Q: The target is a DUF2507 domain-containing protein from Lactobacillaceae: MQDNSEQLYFINSLYRDCILSEILGKDASDILYWAGKRVSRRYDLSDIDDLPEFFRIAQFGQLKLISNRRKTVVFELSGQNVTDRIESSITEFTIESGIIAECIARENKTNAEAVANIDSKRKVVEIVVQYD

The starting binder is a nanobody: EVQLVESGGGLVQPGGSLRLSCAASGFNVGFSVMYWVRQAPGKGLEWVSEITSIGGTTKYPDSVKGRFTISRDNAKNTLYLQMNSLRPEDTAVYYCAKPKKSFLGPPKFYRGQGTLVTVSS

The predicted pose of the binder on its target:
Amino acid sequence: MQDNSEQLYFINSLYRDCILSEILGKDASDILYWAGKRVSRRYDLSDIDDLPEFFRIAQFGQLKLISNRRKTVVFELSGQNVTDRIESSITEFTIESGIIAECIARENKTNAEAVANIDSKRKVVEIVVQYD
Amino acid sequence: EVQLVESGGGLVQPGGSLRLSCAASGFNVGFSVMYWVRQAPGKGLEWVSEITSIGGTTKYPDSVKGRFTISRDNAKNTLYLQMNSLRPEDTAVYYCAKPKKSFLGPPKFYRGQGTLVTVSS
């Protein structure tokens, strides 16, 4: 029942940033983006208010909504796991992007796509979602 | 912690109008799918409106479509239900509601204590 953050970090790092990365090679970002959309469907994520708890439990990090203008929604993803991955020169945050894009698409019954922008100075990721 | 407090109910004559309010705390009403539901005497809960978090799409059952309007004020973190052309059949306790998924347990359904609307001559 205790949160074992160091062990969970290592497990995520091993499976995602070592094993999965090696298997997927140069296509990793595109494949993982699509996989994130499937994760969103698997867990029936169709209300963005459910995303922060899901991200916390899954150890993606702390997700915060920054802005919501007509067709553009901006999130910030942060936390120790995000910081550690950025400091290890990881640039792939496409599972998270795909989860968020599909959640918004399903809630609004429209197309939605997301991109992740790394802020190396602040060690956070800005995820920008555009929907139709 | 999620809290919802409904207000604005009362006695109104058929054909009249009433606006219900739902003060929310513990979450941002603008980033959540929100509902109004009602319970008439001796009956179960009936869904009467929905508003989505992104895009703000609204939905209504046929029984109230064209007469009820859901809206929100994100600055006040408040949800509204404008009820026009009220009928005796609209007499019920009205609740604002927020379903919430849990990934480690059963889902939750938050609502307040409700506000009574009586439509009678």
């Amino acid at each position: 029942m205790q949160d074992n953050s160091e062990q969970l970090y290592f497990i995520n790092s091993l499976y995602r940033d070592c094993i999965l990365s090696e298997i997927l090679g140069k296509d990793a970002s595109d494949i993982l983006y699509w996989a994130g959309k499937r994760v969103s469907r698997r867990y029936d994520l169709s209300d963005i208010d459910d995303l922060p708890e899901f991200f916390r439990i899954a150890q993606f990090g702390q997700l915060k909504l920054i802005s919501n203008r007509r067709k553009t929604v901006v999130f910030e993803l942060s936390g120790q796991n995000v910081t550690d991955r950025i400091e290890s020169s990881i640039t792939e945050f496409t599972i998270e992007s795909g989860i968020i894009a599909e959640c918004i698409a399903r809630e609004n019954k429209t197309n939605a796509e997301a991109v992740a922008n790394i802020d190396s100075k602040r060690k956070v990721v800005e995820i920008v979602v555009q929907y139709d | 912690e999620v809290q919802l407090v409904e207000s604005g109910g009362g006695l109104v004559q058929p054909g009249g109008s009433l606006r219900l309010s739902c003060a929310a705390s513990g979450f941002n009403v603008g980033f959540s799918v929100m509902y109004w539901v009602r319970q008439a005497p001796g009956k179960g809960l009936e869904w009467v409106s929905e508003i989505t978090s992104i895009g703000g799409t609204t939905k209504y059952p046929d029984s109230v479509k064209g007469r009820f309007t859901i809206s929100r004020d994100n600055a006040k973190n408040t949800l509204y239900l404008q009820m026009n052309s009220l009928r005796p059949e609209d007499t019920a306790v009205y609740y604002c509601a927020k379903p919430k998924k849990s990934f480690l347990g059963p889902p939750k359904f938050y609502r307040g204590q409700g506000t009574l609307v009586t439509v009678s001559s």

Where do they meet?

A: The site is largely helical. It includes the target's acidic Asp44, Asp47, Asp49, Asp50 and Glu107, and its nonpolar Leu45, Ile48, Phe54, Ile57 and Val73. Numbering runs sequentially along each chain and follows no antibody scheme. All structures and outcomes here are computed, and none is confirmed by experiment.

Q: The binder's Lys101, in CDR3, makes a salt bridge with target Asp44 and touches Asp50, while its Leu104 rests on target Ile57. What's the binding verdict on tyrosine in place of Lys101 with valine in place of Leu104?

A: Unfavorable: predicted binding is far weaker, and the starting design remains the baseline. No reliable pose emerges. Losing a positive charge beside two aspartates is a plausible cause, though the shorter valine may contribute.

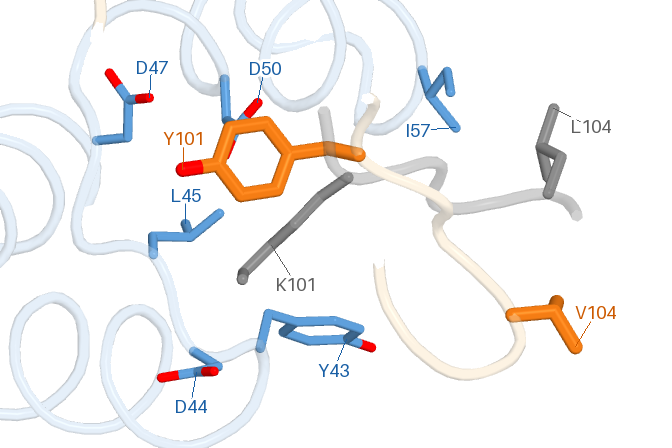
Tyrosine in place of Lys101 and valine in place of Leu104, overlaid on the earlier pose, with old side chains gray, new ones orange, and target residues including Asp44, Asp50 and Ile57 blue. Only one of the repeated predictions is pictured each time, with dashes for its possible hydrogen bonds; some don't hold up in repeat predictions, and the text doesn't count them.

Q: In CDR2, Ser53 hydrogen-bonds to target Glu107 through both backbone and side chain. Does lysine in place of Ser53 give better affinity than the baseline has?

A: No, far poorer predicted affinity, with no dependable pose. Lysine could attract glutamate, but it removes the hydroxyl and may be too long for the space.

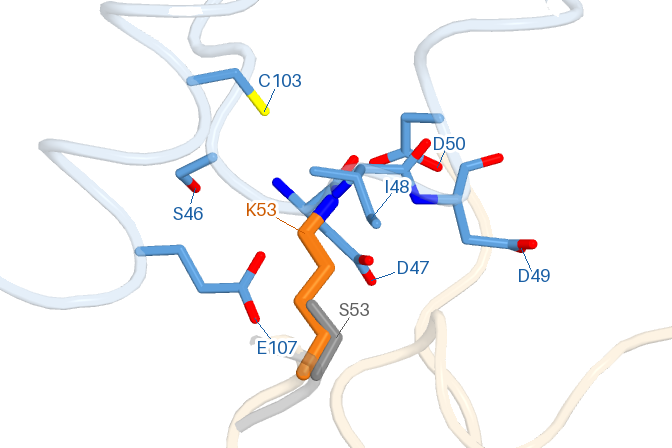
Lysine in place of Ser53, overlaid on the earlier pose near target Asp47, Ile48 and Glu107.

Q: The binder's Ile54 nestles among target Ile48, Val73, Ile104, Asn108 and Tyr131, and its backbone bonds to Glu107. Does a candidate with proline in place of Ile54 bind better or worse?

A: Worse; predicted binding drops sharply, and the binder's placement is uncertain. Proline lacks a backbone NH, constrains the loop and probably fills this largely nonpolar pocket poorly.

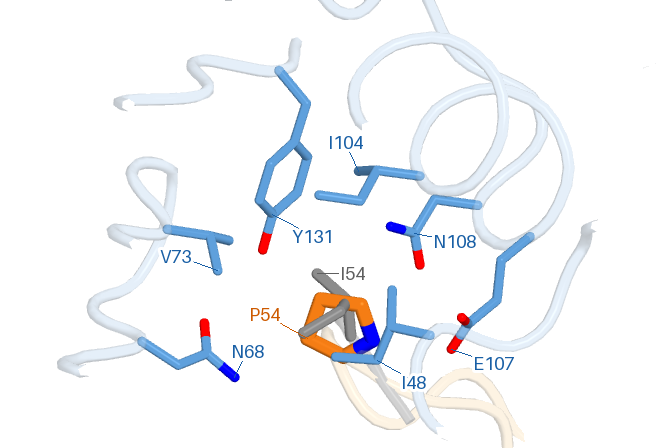
Proline in place of Ile54, overlaid on the earlier pose near target Ile48, Val73, Glu107 and Tyr131.

Q: True or false: with alanine in place of Ser53, the partner of target Glu107, the nanobody binds less tightly than the baseline.

A: True, far less tightly in the prediction, with no trustworthy pose. Alanine adds no bulk, so the missing hydroxyl is the likeliest explanation for both this and the lysine result.

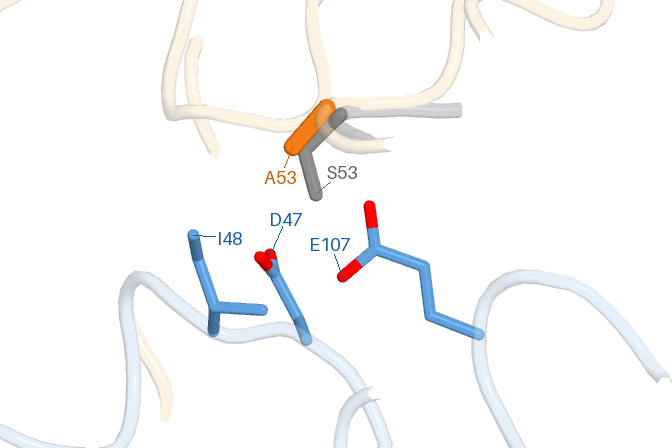
Alanine in place of Ser53, with target Asp47, Ile48 and Glu107.

Q: In CDR1, Phe31 touches target Ile48 and Leu65 and shares a backbone hydrogen bond with Asp49. The binder's Thr57 has no consistent contact. What's the verdict on histidine in place of Phe31 with leucine in place of Thr57?

A: Favorable: predicted binding improves, and this becomes the baseline. His31 keeps only the Leu65 contact, while Leu57 settles against target Asn108. The binder's Ile54 trades its packing on Asn108 for target Asn68 and gains backbone bonds to Asn68 and Tyr131. CDR2 may be better seated, but neither change can be credited alone.

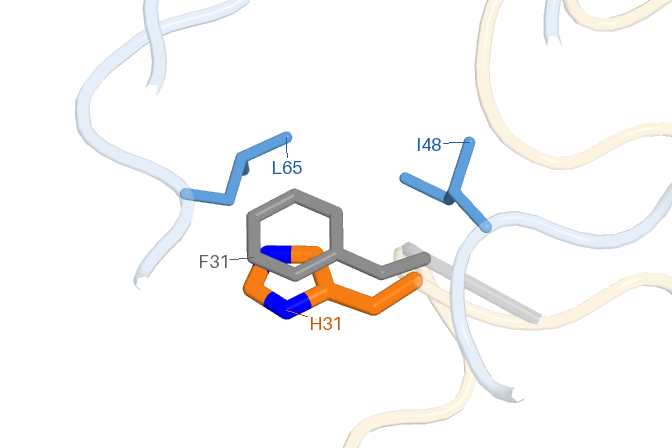
Histidine in place of Phe31, with target Ile48 and Leu65.

Q: The binder's Ser32 lies against target Asp49, and its Leu104 against target Ile57. How do you rate aspartate in place of Ser32 with glutamate in place of Leu104?

A: Harmful, most likely: computed binding is far weaker, with no settled pose. Both add negative charge facing an acidic site, and glutamate also gives up a nonpolar side chain. Either could be responsible.

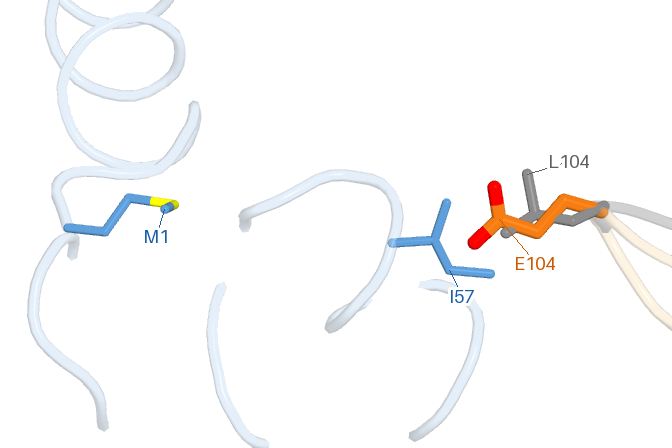
Glutamate in place of Leu104, with target Met1 and Ile57.

Q: The binder's Lys59 sits near another positive charge, target Lys109. What's the binding verdict on arginine in place of Lys59?

A: Indifferent: no real change is predicted, so lysine stays. Arginine makes contact with Lys109, but the like charges remain close, which may offset any gain.

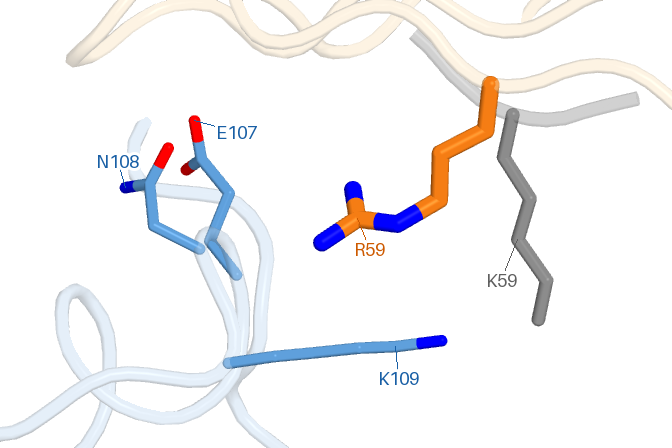
Arginine in place of Lys59, with target Glu107, Asn108 and Lys109.

Q: The binder's Lys101 pairs with target Asp44 and contacts Asp50. Does glycine in place of Lys101 give better affinity?

A: No, poorer predicted affinity. Glycine keeps the backbone bond to Asp50 but loses the side-chain contacts. Elsewhere, binder His31, Ser32 and Lys100 gain bonds to target Asp49, Asp47 and Glu53 respectively, apparently too little to replace the hold on Asp44.

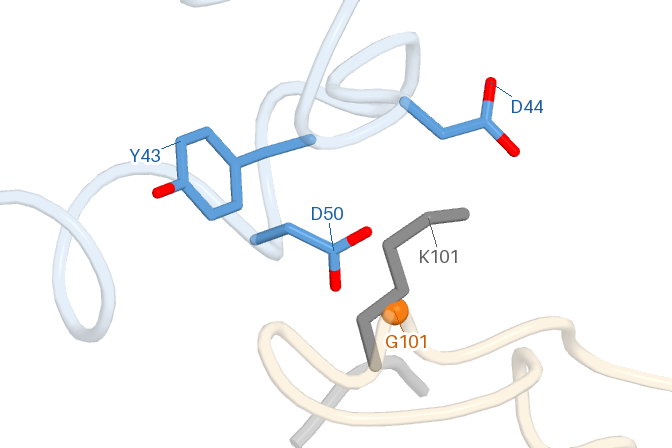
Glycine in place of Lys101, with target Tyr43, Asp44 and Asp50.

Q: The binder's Phe103 presses against target Leu45, Glu53, Phe54 and Ile57. True or false: tyrosine in place of Phe103 makes binding less tight.

A: True; the predicted loss is large, and no reliable pose remains. Tyrosine adds only a hydroxyl, suggesting that this mostly nonpolar patch lacks room or a suitable partner for it.

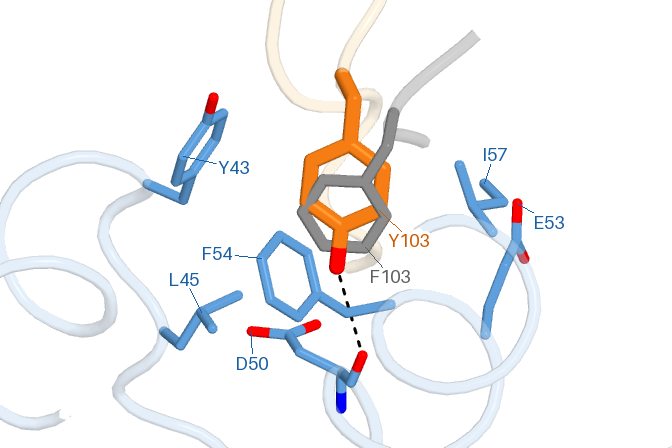
Tyrosine in place of Phe103, with target Leu45, Glu53, Phe54 and Ile57.

Q: The binder's Pro99 only grazes target Asp47. What's the verdict on glycine in place of Pro99?

A: Favorable: modelled binding improves, making this the baseline. Glycine also just brushes Asp47. The binder's His31 regains its backbone bond with target Asp49, while its Lys100 loses a salt bridge with target Asp50. These contacts don't clearly explain the gain; a more flexible CDR3 may settle more easily.

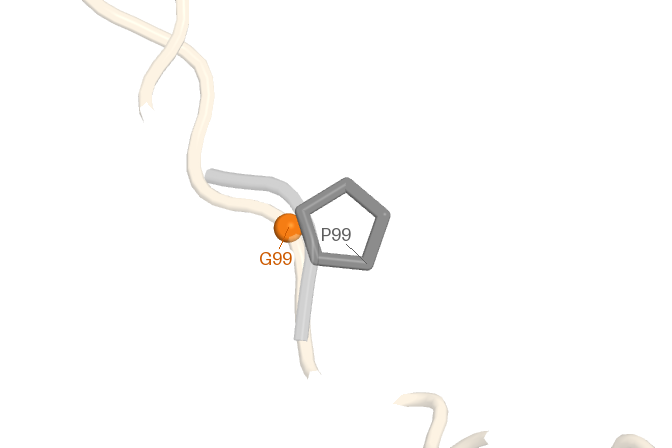
Glycine in place of Pro99, with no target residue near enough to be drawn.

Q: The binder's Ser32 touches target Asp49, which its Lys100 holds by a salt bridge and a hydrogen bond. How do you rate lysine in place of Ser32 with tyrosine in place of Lys100?

A: Harmful, most likely, with a steep predicted drop and an uncertain pose. Tyrosine cannot make the salt bridge, and lysine may crowd position 32, but this candidate doesn't separate those effects.

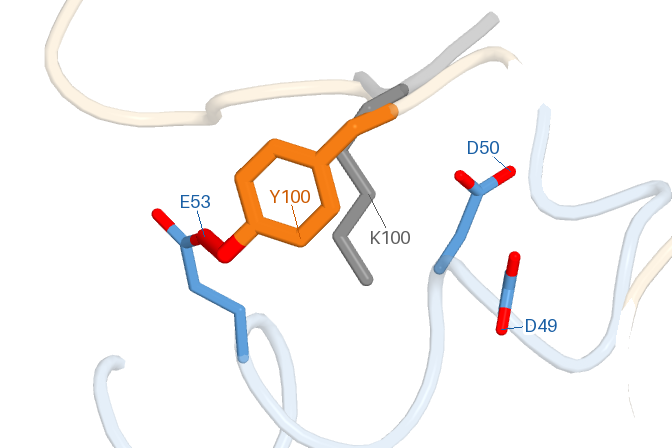
Tyrosine in place of Lys100, with target Asp49, Asp50 and Glu53.

Q: What's the binding verdict on histidine in place of Ser32 alone, at that same contact with target Asp49?

A: Unfavorable: much weaker predicted binding, without a dependable pose. Candidates with aspartate, lysine or histidine here all fare badly, suggesting that size matters more than charge, although only histidine appears on its own.

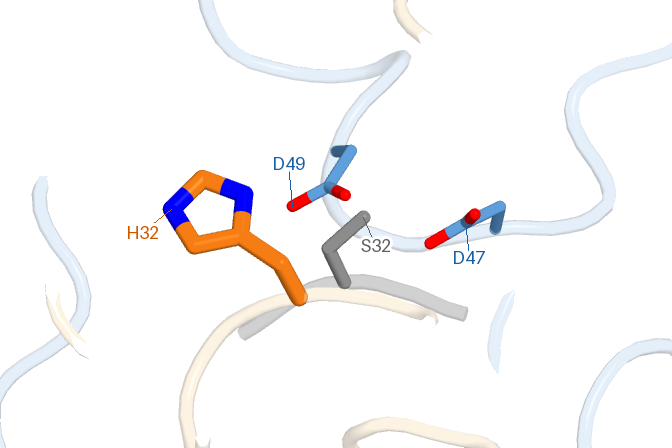
Histidine in place of Ser32, with target Asp47 and Asp49.

Q: The binder's Val33 touches target Asp47 and Glu107, with a backbone bond to Asp47, and its Gly55 makes a backbone bond to target Asn108. Does isoleucine in place of Val33 with asparagine in place of Gly55 give better affinity?

A: Yes, better predicted affinity, and both join the baseline. Ile33 keeps the packing but loses the backbone bond. Asn55 keeps glycine's bond, lies against Asn108 and bonds to its backbone too. Binder Ser53 and Leu57 gain contacts with target Ile48 and Lys109 respectively. The binder's Ile54 loses its bond to Glu107, and its Lys59 is no longer near Lys109. The extra grip on Asn108 may help, but the credit belongs to the pair.

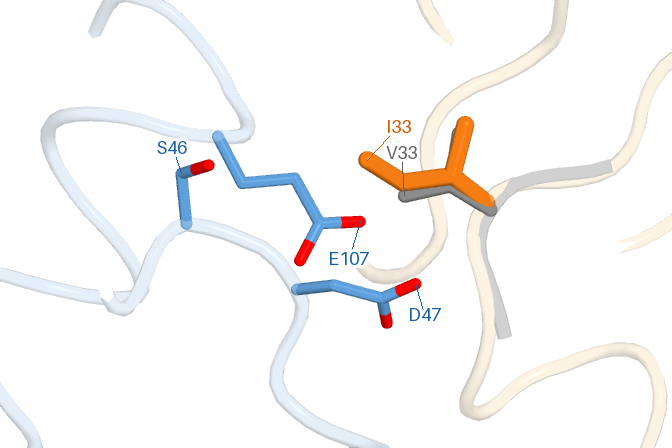
Isoleucine in place of Val33, with target Ser46, Asp47 and Glu107.

Q: The binder's Ile33 now rests on target Asp47 and Glu107. Its Ile54 touches target Ile48, Val73, Asn108 and Tyr131, with backbone bonds to Asn68 and Asn108. Does a candidate with threonine in place of Ile33 and leucine in place of Ile54 bind better or worse?

A: Worse; predicted binding drops. Thr33 exchanges its packing for a hydrogen bond to Glu107. Leu54 still occupies the pocket but lacks the backbone bonds, and binder Thr52 loses a hydrogen bond to Asn108. Lost packing at 33 or a shifted CDR2 could explain it.

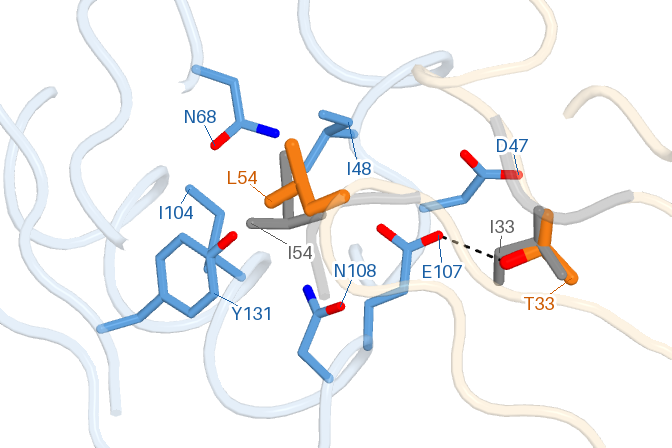
Leucine in place of Ile54 and threonine in place of Ile33, with target Asp47, Ile48, Asn68, Glu107 and Asn108.

Q: The binder's Ile54 sits in that pocket, while its Ser102 scarcely reaches target Glu53. True or false: valine in place of Ile54 with aspartate in place of Ser102 weakens binding.

A: False; predicted binding is roughly equal, and the baseline stands. Val54 keeps the backbone bonds and touches target Val73, Ile104 and Tyr131. Valine branches next to the backbone, like isoleucine and unlike leucine, which may preserve the loop's shape. Asp102 makes no lasting contact, which may be why its charge is tolerated.

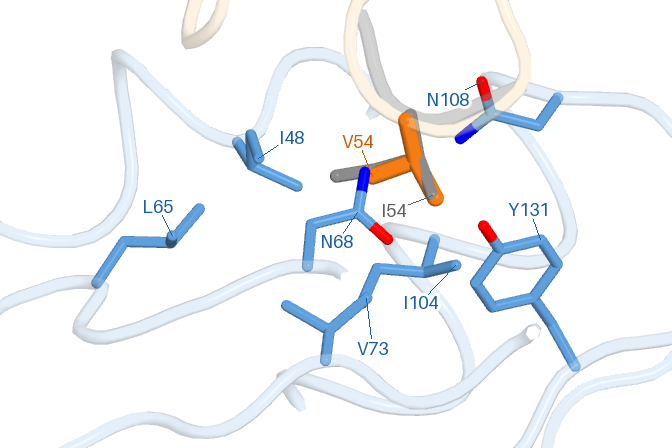
Valine in place of Ile54, with target Asn68, Val73, Ile104, Asn108 and Tyr131.

Q: The binder's Leu57 leans on target Lys109, and its Lys101 still pairs with target Asp44 and contacts Asp50. How do you rate isoleucine in place of Leu57 with glutamate in place of Lys101?

A: Harmful, most likely: predicted binding falls far, with no credible pose. Glutamate probably repels the aspartates, consistent with the other losses when Lys101 is replaced, though the change at 57 may contribute.

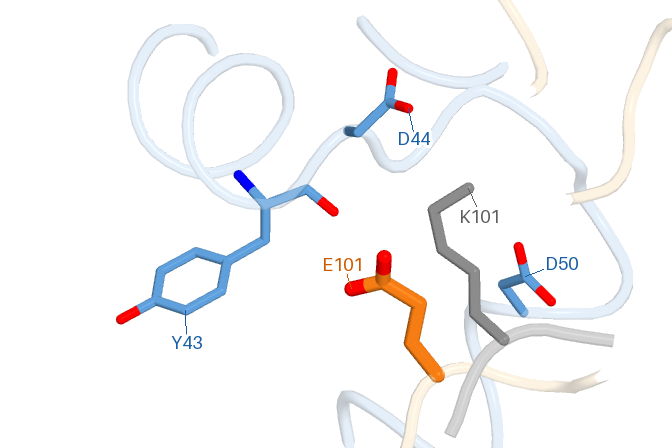
Glutamate in place of Lys101, with target Tyr43, Asp44 and Asp50.

Q: Which candidate ranks best overall?

A: The one carrying His31, Ile33, Asn55, Leu57 and Gly99: EVQLVESGGGLVQPGGSLRLSCAASGFNVGHSIMYWVRQAPGKGLEWVSEITSINGLTKYPDSVKGRFTISRDNAKNTLYLQMNSLRPEDTAVYYCAKGKKSFLGPPKFYRGQGTLVTVSS

It is predicted to bind far better than the start, with moderate confidence in the modelled interface.

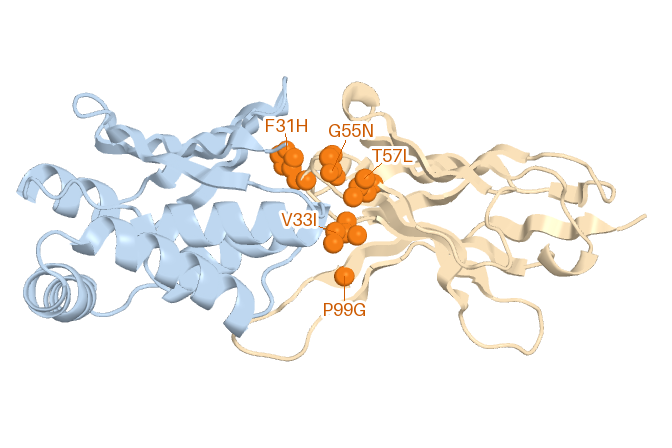
The whole final complex, with the target pale blue, the binder pale orange and side chains that differ from the start as orange spheres.

Q: So what does this target want from a binder?

A: The predictions favor positive charge facing its acidic stretch, with binder Lys98 and Lys100 at target Asp49 and binder Lys101 at target Asp44. Lys101 has the most direct support. Nearby, binder Phe103 and Leu104 supply nonpolar packing around target Ile57.

In CDR2, they favor serine's small hydroxyl side chain at 53 for target Glu107, and isoleucine, or apparently valine, at 54 for the pocket by target Val73 and Tyr131. They also favor a small residue at binder position 32, glycine over proline at 99, and the pairs His31 with Leu57 and Ile33 with Asn55.

They argue against bulk at 32, losing the hydroxyl at 53, proline at 54, a hydroxyl on the ring at 103, and, from paired changes only, acidic side chains directly facing the target's aspartates.